Side-chain swaps in a minibinder against a gammaproteobacterial NAD(P)-dependent oxidoreductase

Target sequence: MMASLPSLGFAGVGLMGLPMCQRLLAAGYPLTVWNRNPAKCAPLVEAGARQVATPAELCQHADVVMLCLADTSVVREVVFGAAGIAQGAKSGQLLVDFSSLEPTATREMATALVSQTGMSWLDAPVSGGVVGAEAGSLAVMVGGETADLERVRPVLLSLGQRVTHMGAVGAGQVTKACYQMIV

Starting binder sequence: SVEEELMKVEDEFFREAAQLFKFAEALGYNEKEEKKARKLIRALARIYRRRYEEILRKAAEENQ

Predicted starting complex, target first:
Amino acid sequence: MMASLPSLGFAGVGLMGLPMCQRLLAAGYPLTVWNRNPAKCAPLVEAGARQVATPAELCQHADVVMLCLADTSVVREVVFGAAGIAQGAKSGQLLVDFSSLEPTATREMATALVSQTGMSWLDAPVSGGVVGAEAGSLAVMVGGETADLERVRPVLLSLGQRVTHMGAVGAGQVTKACYQMIV
Amino acid sequence: SVEEELMKVEDEFFREAAQLFKFAEALGYNEKEEKKARKLIRALARIYRRRYEEILRKAAEENQ
């Protein structure tokens, strides 16, 4: 008997988020989605995803809530704003943030989320662009606790071939910023 | 292939960066040590950028 797949939530169905979600659905994960512009979720709903009206509602349907959003201010609003993820989060849930953000702000938000709700945070910025997201060949640079990473490693491997644990929360964001200097 | 060589350079960078974070954590990671680790990883990136560029340059020369 194969263990049941974790239920996933995903906020941010943009150029990167859409193909990432399509890969997660194709891999068989139960998926609940939210986007600021709700029309962007239509292709995912047609493919079998659940759509919710607020970020907080993602937490009602998901063991792991994933983000792929534009910047630090957007992530802060989606997590801590009115009807944000923090309003619905429960102890034992995990947030995985694929967004490229400021490392200091990421550590501050992760600390606040754990303190307020018990929900843990992995920063997991990616590289490979839309093509990599479609092909499942993203590089994923992870900051956070080892146990949290290992819990979601199979999910991350549906999205990218190279998942590297960089260190504590924020280390993924630092690495991403420096990695941009190489490519 | 060129892609395989570029991926090897990137993987070496990720591995080395992870080791620098491990050292910073062992020294009692705080704001001061975090800034030092960030500077070291940035310097490491400049080294790996040169290797990345050299691979691309050699590949371009071999296609002539």
């Amino acid at each position: 008997m194969m263990a049941s797949l974790p239920s996933l939530g995903f906020a941010g169905v943009g150029l990167m988020g859409l193909p990432m979600c399509q890969r997660l659905l194709a891999a068989g994960y139960p998926l609940t989605v939210w986007n600021r512009n709700p029309a962007k979720c239509a292709p995912l709903v047609e493919a079998g995803a659940r759509q919710v009206a607020t970020p907080a509602e993602l937490c009602q349907h998901a063991d792991v809530v994933m983000l792929c959003l534009a910047d630090t201010s957007v992530v802060r609003e989606v997590v801590f704003g009115a009807a944000g993820i923090a309003q619905g989060a429960k102890s034992g849930q995990l947030l995985v943030d694929f967004s490229s953000l400021e490392p200091t702000a990421t550590r501050e938000m992760a600390t606040a989320l754990v303190s307020q709700t018990g929900m843990s945070w992995l920063d997991a910025p990616v590289s490979g662009g839309v093509v990599g997201a479609e092909a499942g060949s993203l590089a994923v640079m992870v900051g956070g606790e080892t146990a949290d990473l290992e819990r979601v490693r199979p999910v991350l491997l549906s999205l990218g071939q190279r998942v590297t644990h960089m260190g504590a929360v924020g280390a993924g964001q630092v690495t991403k910023a420096c990695y941009q200097m190489i490519v | 292939s060129v892609e395989e060589e570029l991926m090897k350079v990137e993987d070496e960078f990720f591995r080395e960066a992870a080791q620098l974070f491990k050292f910073a954590e062992a020294l009692g990671y705080n704001e001061k040590e975090e800034k030092k680790a960030r500077k070291l990883i940035r310097a490491l990136a400049r080294i790996y950028r040169r290797r990345y560029e050299e691979i691309l340059r050699k590949a371009a020369e071999e296609n002539q």

All structures and all effects on binding described here were computational predictions, not measurements.

1. Swapping binder phenylalanine 13 to arginine and alanine 18 to lysine, both in helix 1, produced a heavy loser for predicted binding. Phe13 had rested against target Cys178, Tyr179 and Ile182, and Ala18 against target Met166. The candidate could not be placed reliably on the target. Burying charges on these largely nonpolar surfaces was a likely cause, although neither swap was tested alone. The starting design remained the incumbent.

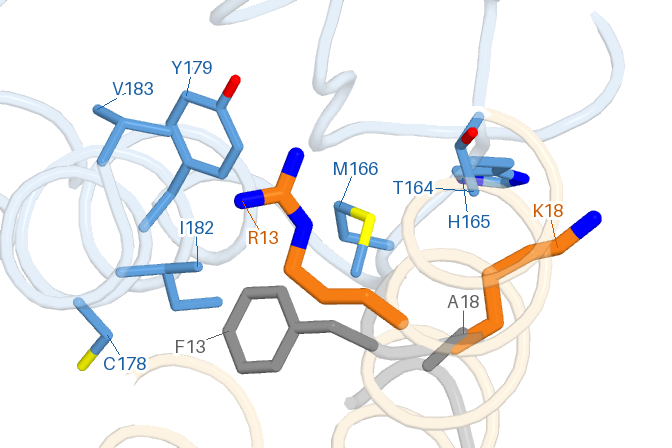
Phenylalanine 13 to arginine and alanine 18 to lysine, overlaid on the earlier pose, with old side chains gray, new ones orange and target residues, including Met166, Cys178, Tyr179 and Ile182, blue. The close-ups each come from a single predicted structure, whose polar contacts are dashed; only those that persist from model to model count as bonds in the text.

2. Changing binder methionine 7 to arginine lowered predicted affinity. Met7, in helix 1, had lain against Arg162 on a target strand, whereas Arg7 brought its own positive charge close to that residue. Repulsion in place of packing plausibly explained the loss, and the swap was dropped.

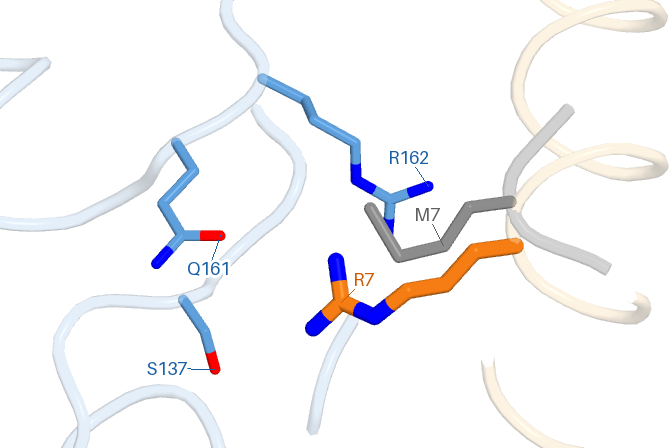
Methionine 7 to arginine, with target Ser137, Gln161 and Arg162.

3. For modelled binding, swapping binder glutamate 10 to arginine and phenylalanine 13 to tyrosine was strongly detrimental. Glu10, in helix 1, had formed a salt bridge with target Arg162 and a hydrogen bond to target Tyr179. No dependable bound arrangement emerged for the candidate. Arg10 may have repelled target Arg162, and the Tyr13 hydroxyl may have suited its nonpolar surroundings poorly, but these effects could not be separated. Neither swap was kept.

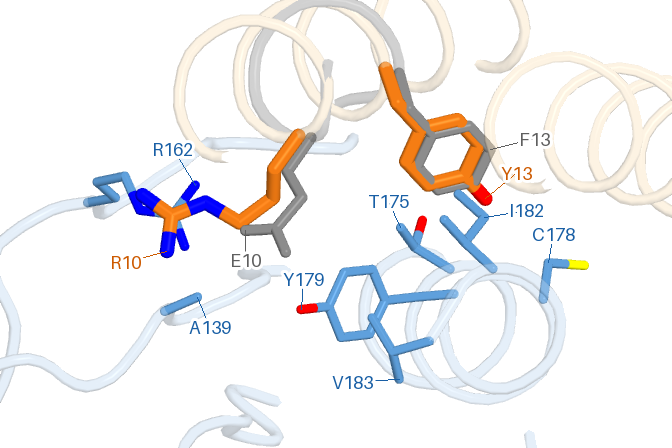
Glutamate 10 to arginine and phenylalanine 13 to tyrosine, overlaid on the earlier pose, with target Arg162, Cys178, Tyr179 and Ile182.

4. Judged against the incumbent, the candidate changing binder leucine 27 to lysine had a firmer predicted hold on the target. Neither side chain at this helix 1 position made a lasting target contact. Elsewhere, binder Glu34 gained packing against target Val174, and binder Arg38 no longer sat near the like charge of target Arg107. The benefit therefore appeared indirect, perhaps arising from a small adjustment of helix 2. Lys27 was carried forward.

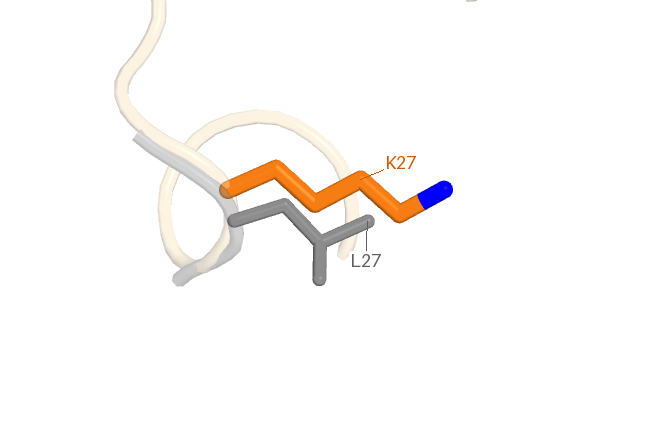
Leucine 27 to lysine, with no target residue near enough to be drawn.

5. The swap of binder arginine 49 to lysine was flagged as probably indistinguishable from the incumbent in predicted affinity. Lys49, in helix 2, preserved both the positive charge and the contact with target Ile182, and added a hydrogen bond to the backbone of target Met181. Binder Glu34 also gained one to target Thr104. Such bonds may have done little more than replace bonds to water. Arg49 stayed.

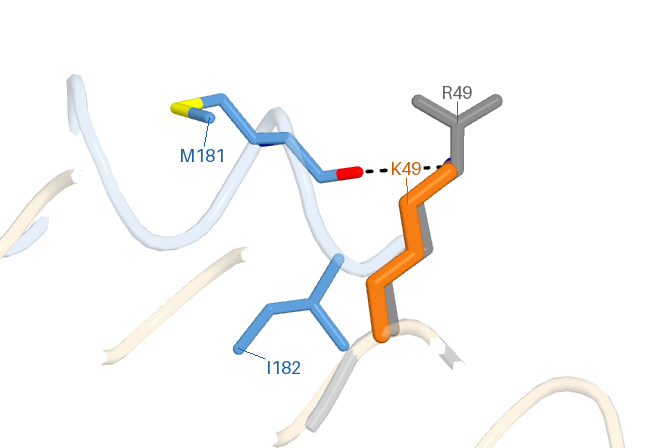
Arginine 49 to lysine, with target Met181 and Ile182.

6. The computed call on binder arginine 38 to valine was neutral for binding. The smaller side chain in helix 2 still met target Val174, although binder Glu34 lost its contact with that residue. In this background, position 38 seemed to need neither length nor charge to supply its packing. The incumbent stood.

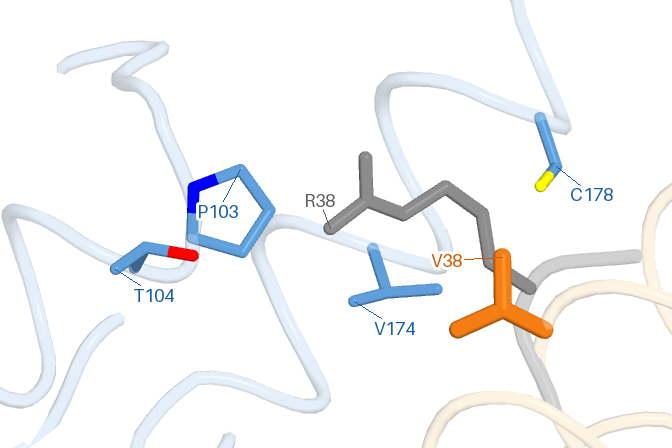
Arginine 38 to valine, with target Pro103, Thr104, Val174 and Cys178.

7. Changing binder glutamate 34 to tryptophan left predicted affinity about where it was. Glu34, in helix 2, had touched target Arg107 and Val174 and formed a salt bridge with the arginine. Trp34 gave up the bridge, kept the packing and extended it to target Gly170 and Ala171. Target Arg107 meanwhile paired with binder Glu31 and gained a hydrogen bond and packing from binder Tyr29. Gains and losses apparently cancelled, and the candidate was not adopted.

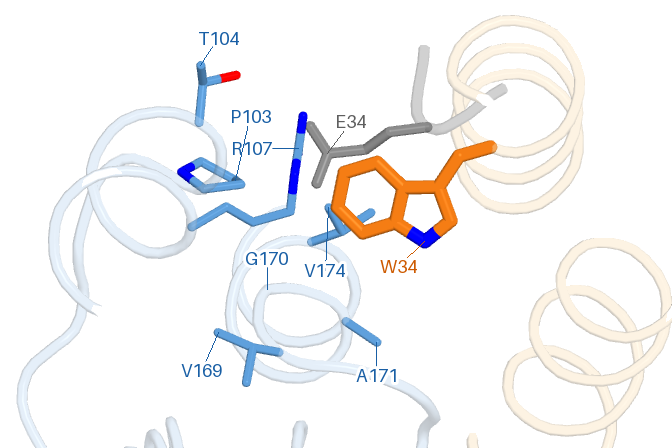
Glutamate 34 to tryptophan, with target Arg107, Gly170, Ala171 and Val174.

8. For predicted binding, swapping binder alanine 17 to tryptophan and alanine 18 to methionine was severely detrimental. In helix 1, Ala17 had only grazed target Met166, while Ala18 had sat against it. With both enlarged, the binder's position on the target became uncertain. The helix may have lain too close to the target to admit the extra bulk, though either swap could have been responsible. Both alanines were retained.

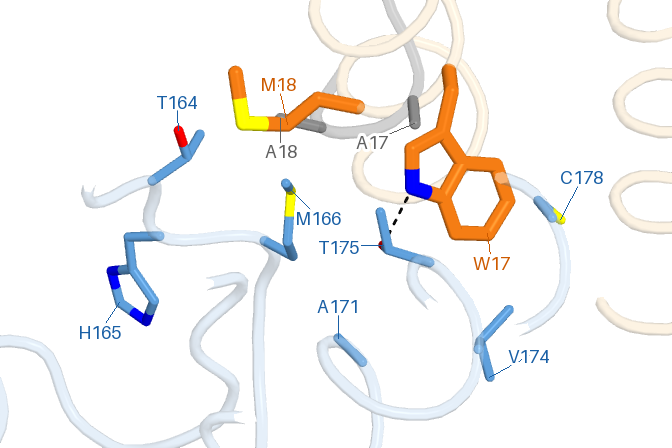
Alanine 17 to tryptophan and alanine 18 to methionine, with target Met166, Ala171, Val174 and Thr175.

9. Relative to the incumbent, the candidate changing binder arginine 42 to leucine had a looser modelled grip. Arg42, in helix 2, had lain across target Cys178 and Met181, but Leu42 reached only Cys178. Binder Ala45 also lost contact with target Met181 and Ile182. Arginine's long aliphatic stem can serve as a packing surface, and its reach probably mattered more here than leucine's greater hydrophobicity. The swap was discarded.

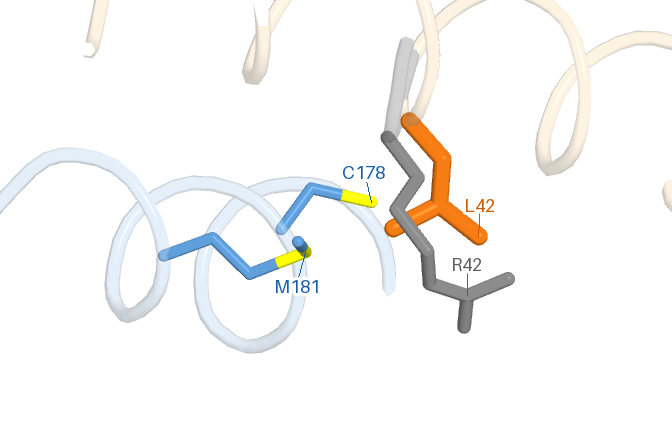
Arginine 42 to leucine, with target Cys178 and Met181.

10. The swap of binder alanine 45 to phenylalanine was flagged as probably far looser than the incumbent in computed binding. Ala45, in helix 2, had nestled against Cys178, Met181 and Ile182 on a target helix. No trustworthy complex was obtained with Phe45, suggesting that a space fitted to a methyl group could not take an aromatic ring. Ala45 was kept.

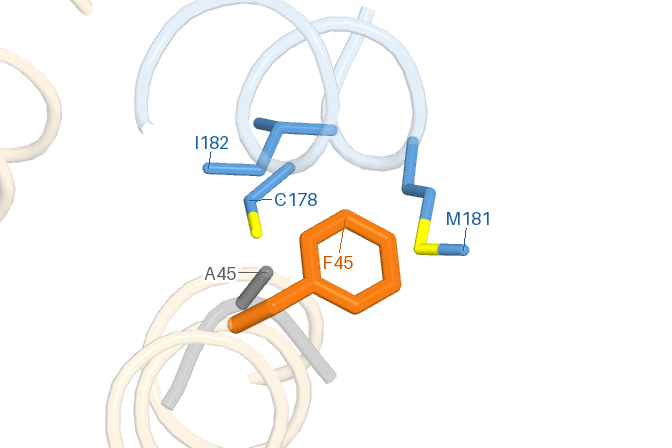
Alanine 45 to phenylalanine, with target Cys178, Met181 and Ile182.

11. Swapping binder phenylalanine 14 to alanine and phenylalanine 21 to leucine gave a loser for predicted binding, by a wide margin. In helix 1, Phe14 had spanned target Ala139, Met141, Thr164, Thr175 and Tyr179, of which Ala14 retained only Thr164. Phe21 had covered target Met166, Ala171 and Val174, of which Leu21 retained only Ala171. Binder Glu34 also parted from target Val174. New contacts from binder Glu10 to target Val183, and from binder Lys22 to target Gly167 and the His165 backbone, did not compensate. Lost aromatic packing was the likely cause, with each ring's share unresolved, and the incumbent stood.

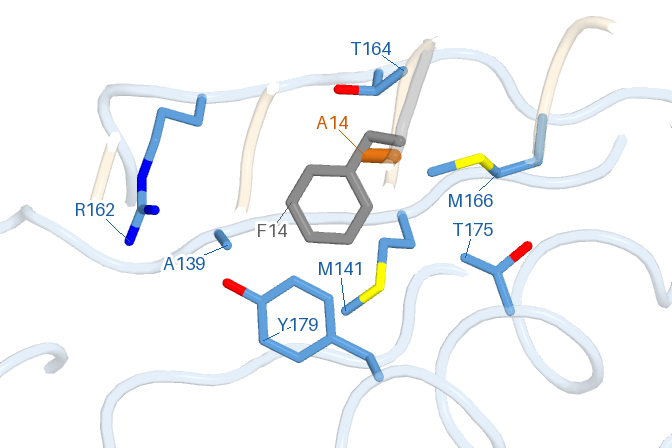
Phenylalanine 14 to alanine, with target Ala139, Met141, Thr164, Thr175 and Tyr179.

12. Changing binder glutamate 10 to aspartate and glutamate 25 to arginine sharply lowered predicted affinity. The shorter Asp10 kept its hydrogen bond and packing with target Tyr179 but lost the salt bridge to target Arg162. Further along helix 1, Glu25 had touched Gly167 and hydrogen-bonded to the backbone of Ala168 in a target loop, which Arg25 merely brushed. Either loss could have contributed, and both swaps were dropped.

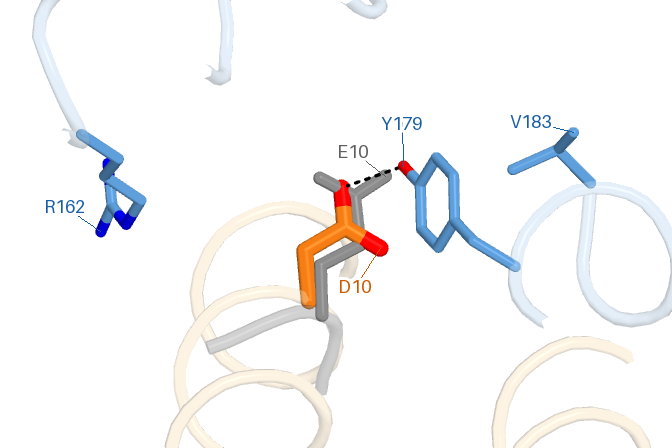
Glutamate 10 to aspartate, with target Arg162, Tyr179 and Val183.

13. For computed binding, binder glutamate 25 to arginine on its own was strongly detrimental. Arg25 formed a salt bridge with target Glu145 but gave up the contacts with target Gly167 and Ala168. A carboxylate can accept a hydrogen bond from a backbone amide and arginine's side chain cannot, which may explain why the new pairing was no substitute. This swap thus sufficed for a large loss, leaving the cost of Asp10 in candidate 12 unknown. Glu25 stayed.

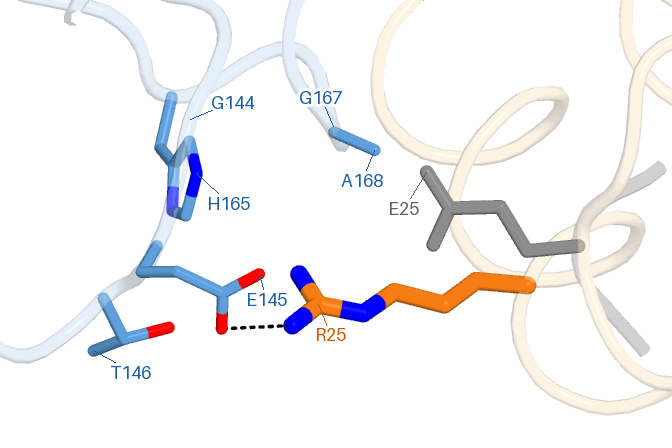
Glutamate 25 to arginine, with target Glu145, Gly167 and Ala168.

14. Judged against the incumbent, the candidate changing binder glutamate 34 to tryptophan and isoleucine 41 to valine was predicted to hold the target more firmly. In helix 2, Trp34 again traded the salt bridge for broader packing over target Arg107, Gly170, Ala171 and Val174, while Val41 preserved the contact with target Cys178. Binder Glu31 gained a salt bridge to target Arg107, binder Arg38 a hydrogen bond to target Thr104, and binder Glu25 packing against target Ala168. Because Trp34 alone had been neutral, the smaller Val41 evidently contributed, either independently or by letting the tryptophan settle better. Both swaps were carried forward.

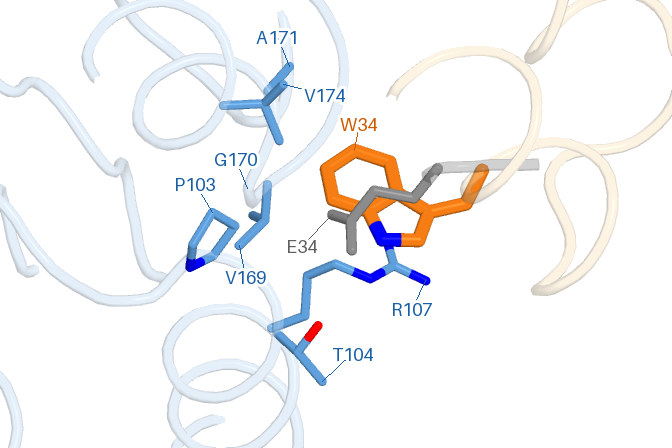
Glutamate 34 to tryptophan, with target Thr104, Arg107, Gly170, Ala171 and Val174.

15. The swap of binder arginine 49 to lysine, repeated on the new incumbent, was flagged as probably no different in predicted affinity. Lys49 once more touched target Ile182 and added a hydrogen bond to the backbone of target Met181. The matching results in two backgrounds suggested that either long, basic side chain served here. The incumbent was unchanged.

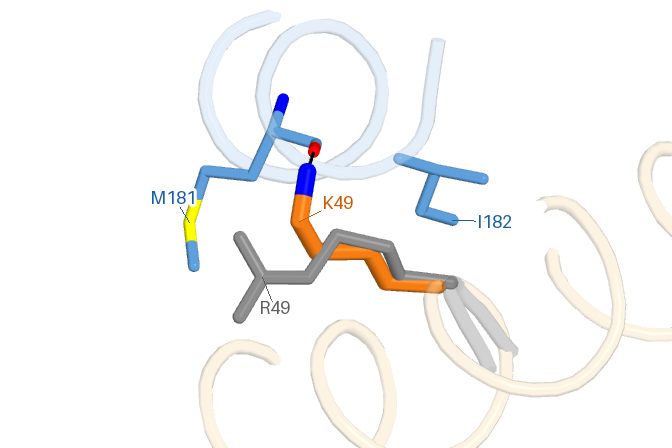
Arginine 49 to lysine, beside target Met181 and Ile182.

16. Swapping binder phenylalanine 23 to glutamate and isoleucine 55 to valine produced a winner for predicted binding. Neither position 23 in helix 1 nor position 55 in helix 2 engaged the target consistently, before or after, so the contacts did not explain the gain. Neither swap could be credited individually, and both were kept.

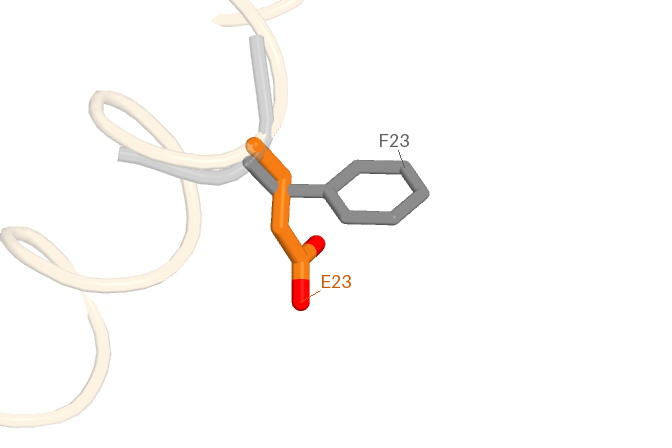
Phenylalanine 23 to glutamate, with no target residue near enough to be drawn.

Candidate 16 was the best design overall, with a confidently modelled interface and far better predicted binding than the start. It combined phenylalanine 23 to glutamate, leucine 27 to lysine, glutamate 34 to tryptophan, isoleucine 41 to valine and isoleucine 55 to valine.

Final binder sequence: SVEEELMKVEDEFFREAAQLFKEAEAKGYNEKEWKKARKLVRALARIYRRRYEEVLRKAAEENQ

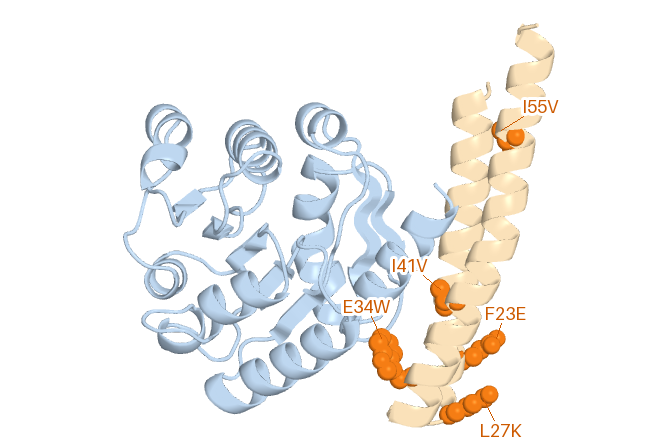
The whole final complex, with the target pale blue, the binder pale orange and side chains that differ from the start as orange spheres.

Taken together, the predictions favored a closely fitted nonpolar interface. Aromatic binder residues Phe13, Phe14 and Phe21 covered the target's helical face from Ala171 to Ile182, along with neighboring Met141, Thr164 and Met166. Small side chains were favored at binder position 45 and, judging from paired swaps, around positions 17 and 18. Binder Arg42 supplied the length to reach target Met181, and binder Trp34, over target Arg107 and Val174, was favored when accompanied by Val41.

Around this core, the predictions favored acidic binder residues: Glu25 at the backbone of target Ala168, and Glu10 facing target Arg162. Binder Asp11 and Glu31 also paired with target Arg162 and Arg107, respectively, but were never varied. Binder position 38 tolerated valine where tested and position 49 tolerated lysine, while Lys27 and the combination of Glu23 with Val55 helped from outside the interface. The binder changes to avoid, by these predictions, were arginine at 7 or 25, leucine at 42 and a bulky ring at 45. On the evidence of paired swaps only, they also included positive charge at 10, 13 or 18, added bulk at 17 and 18, and removal of the rings at 14 and 21.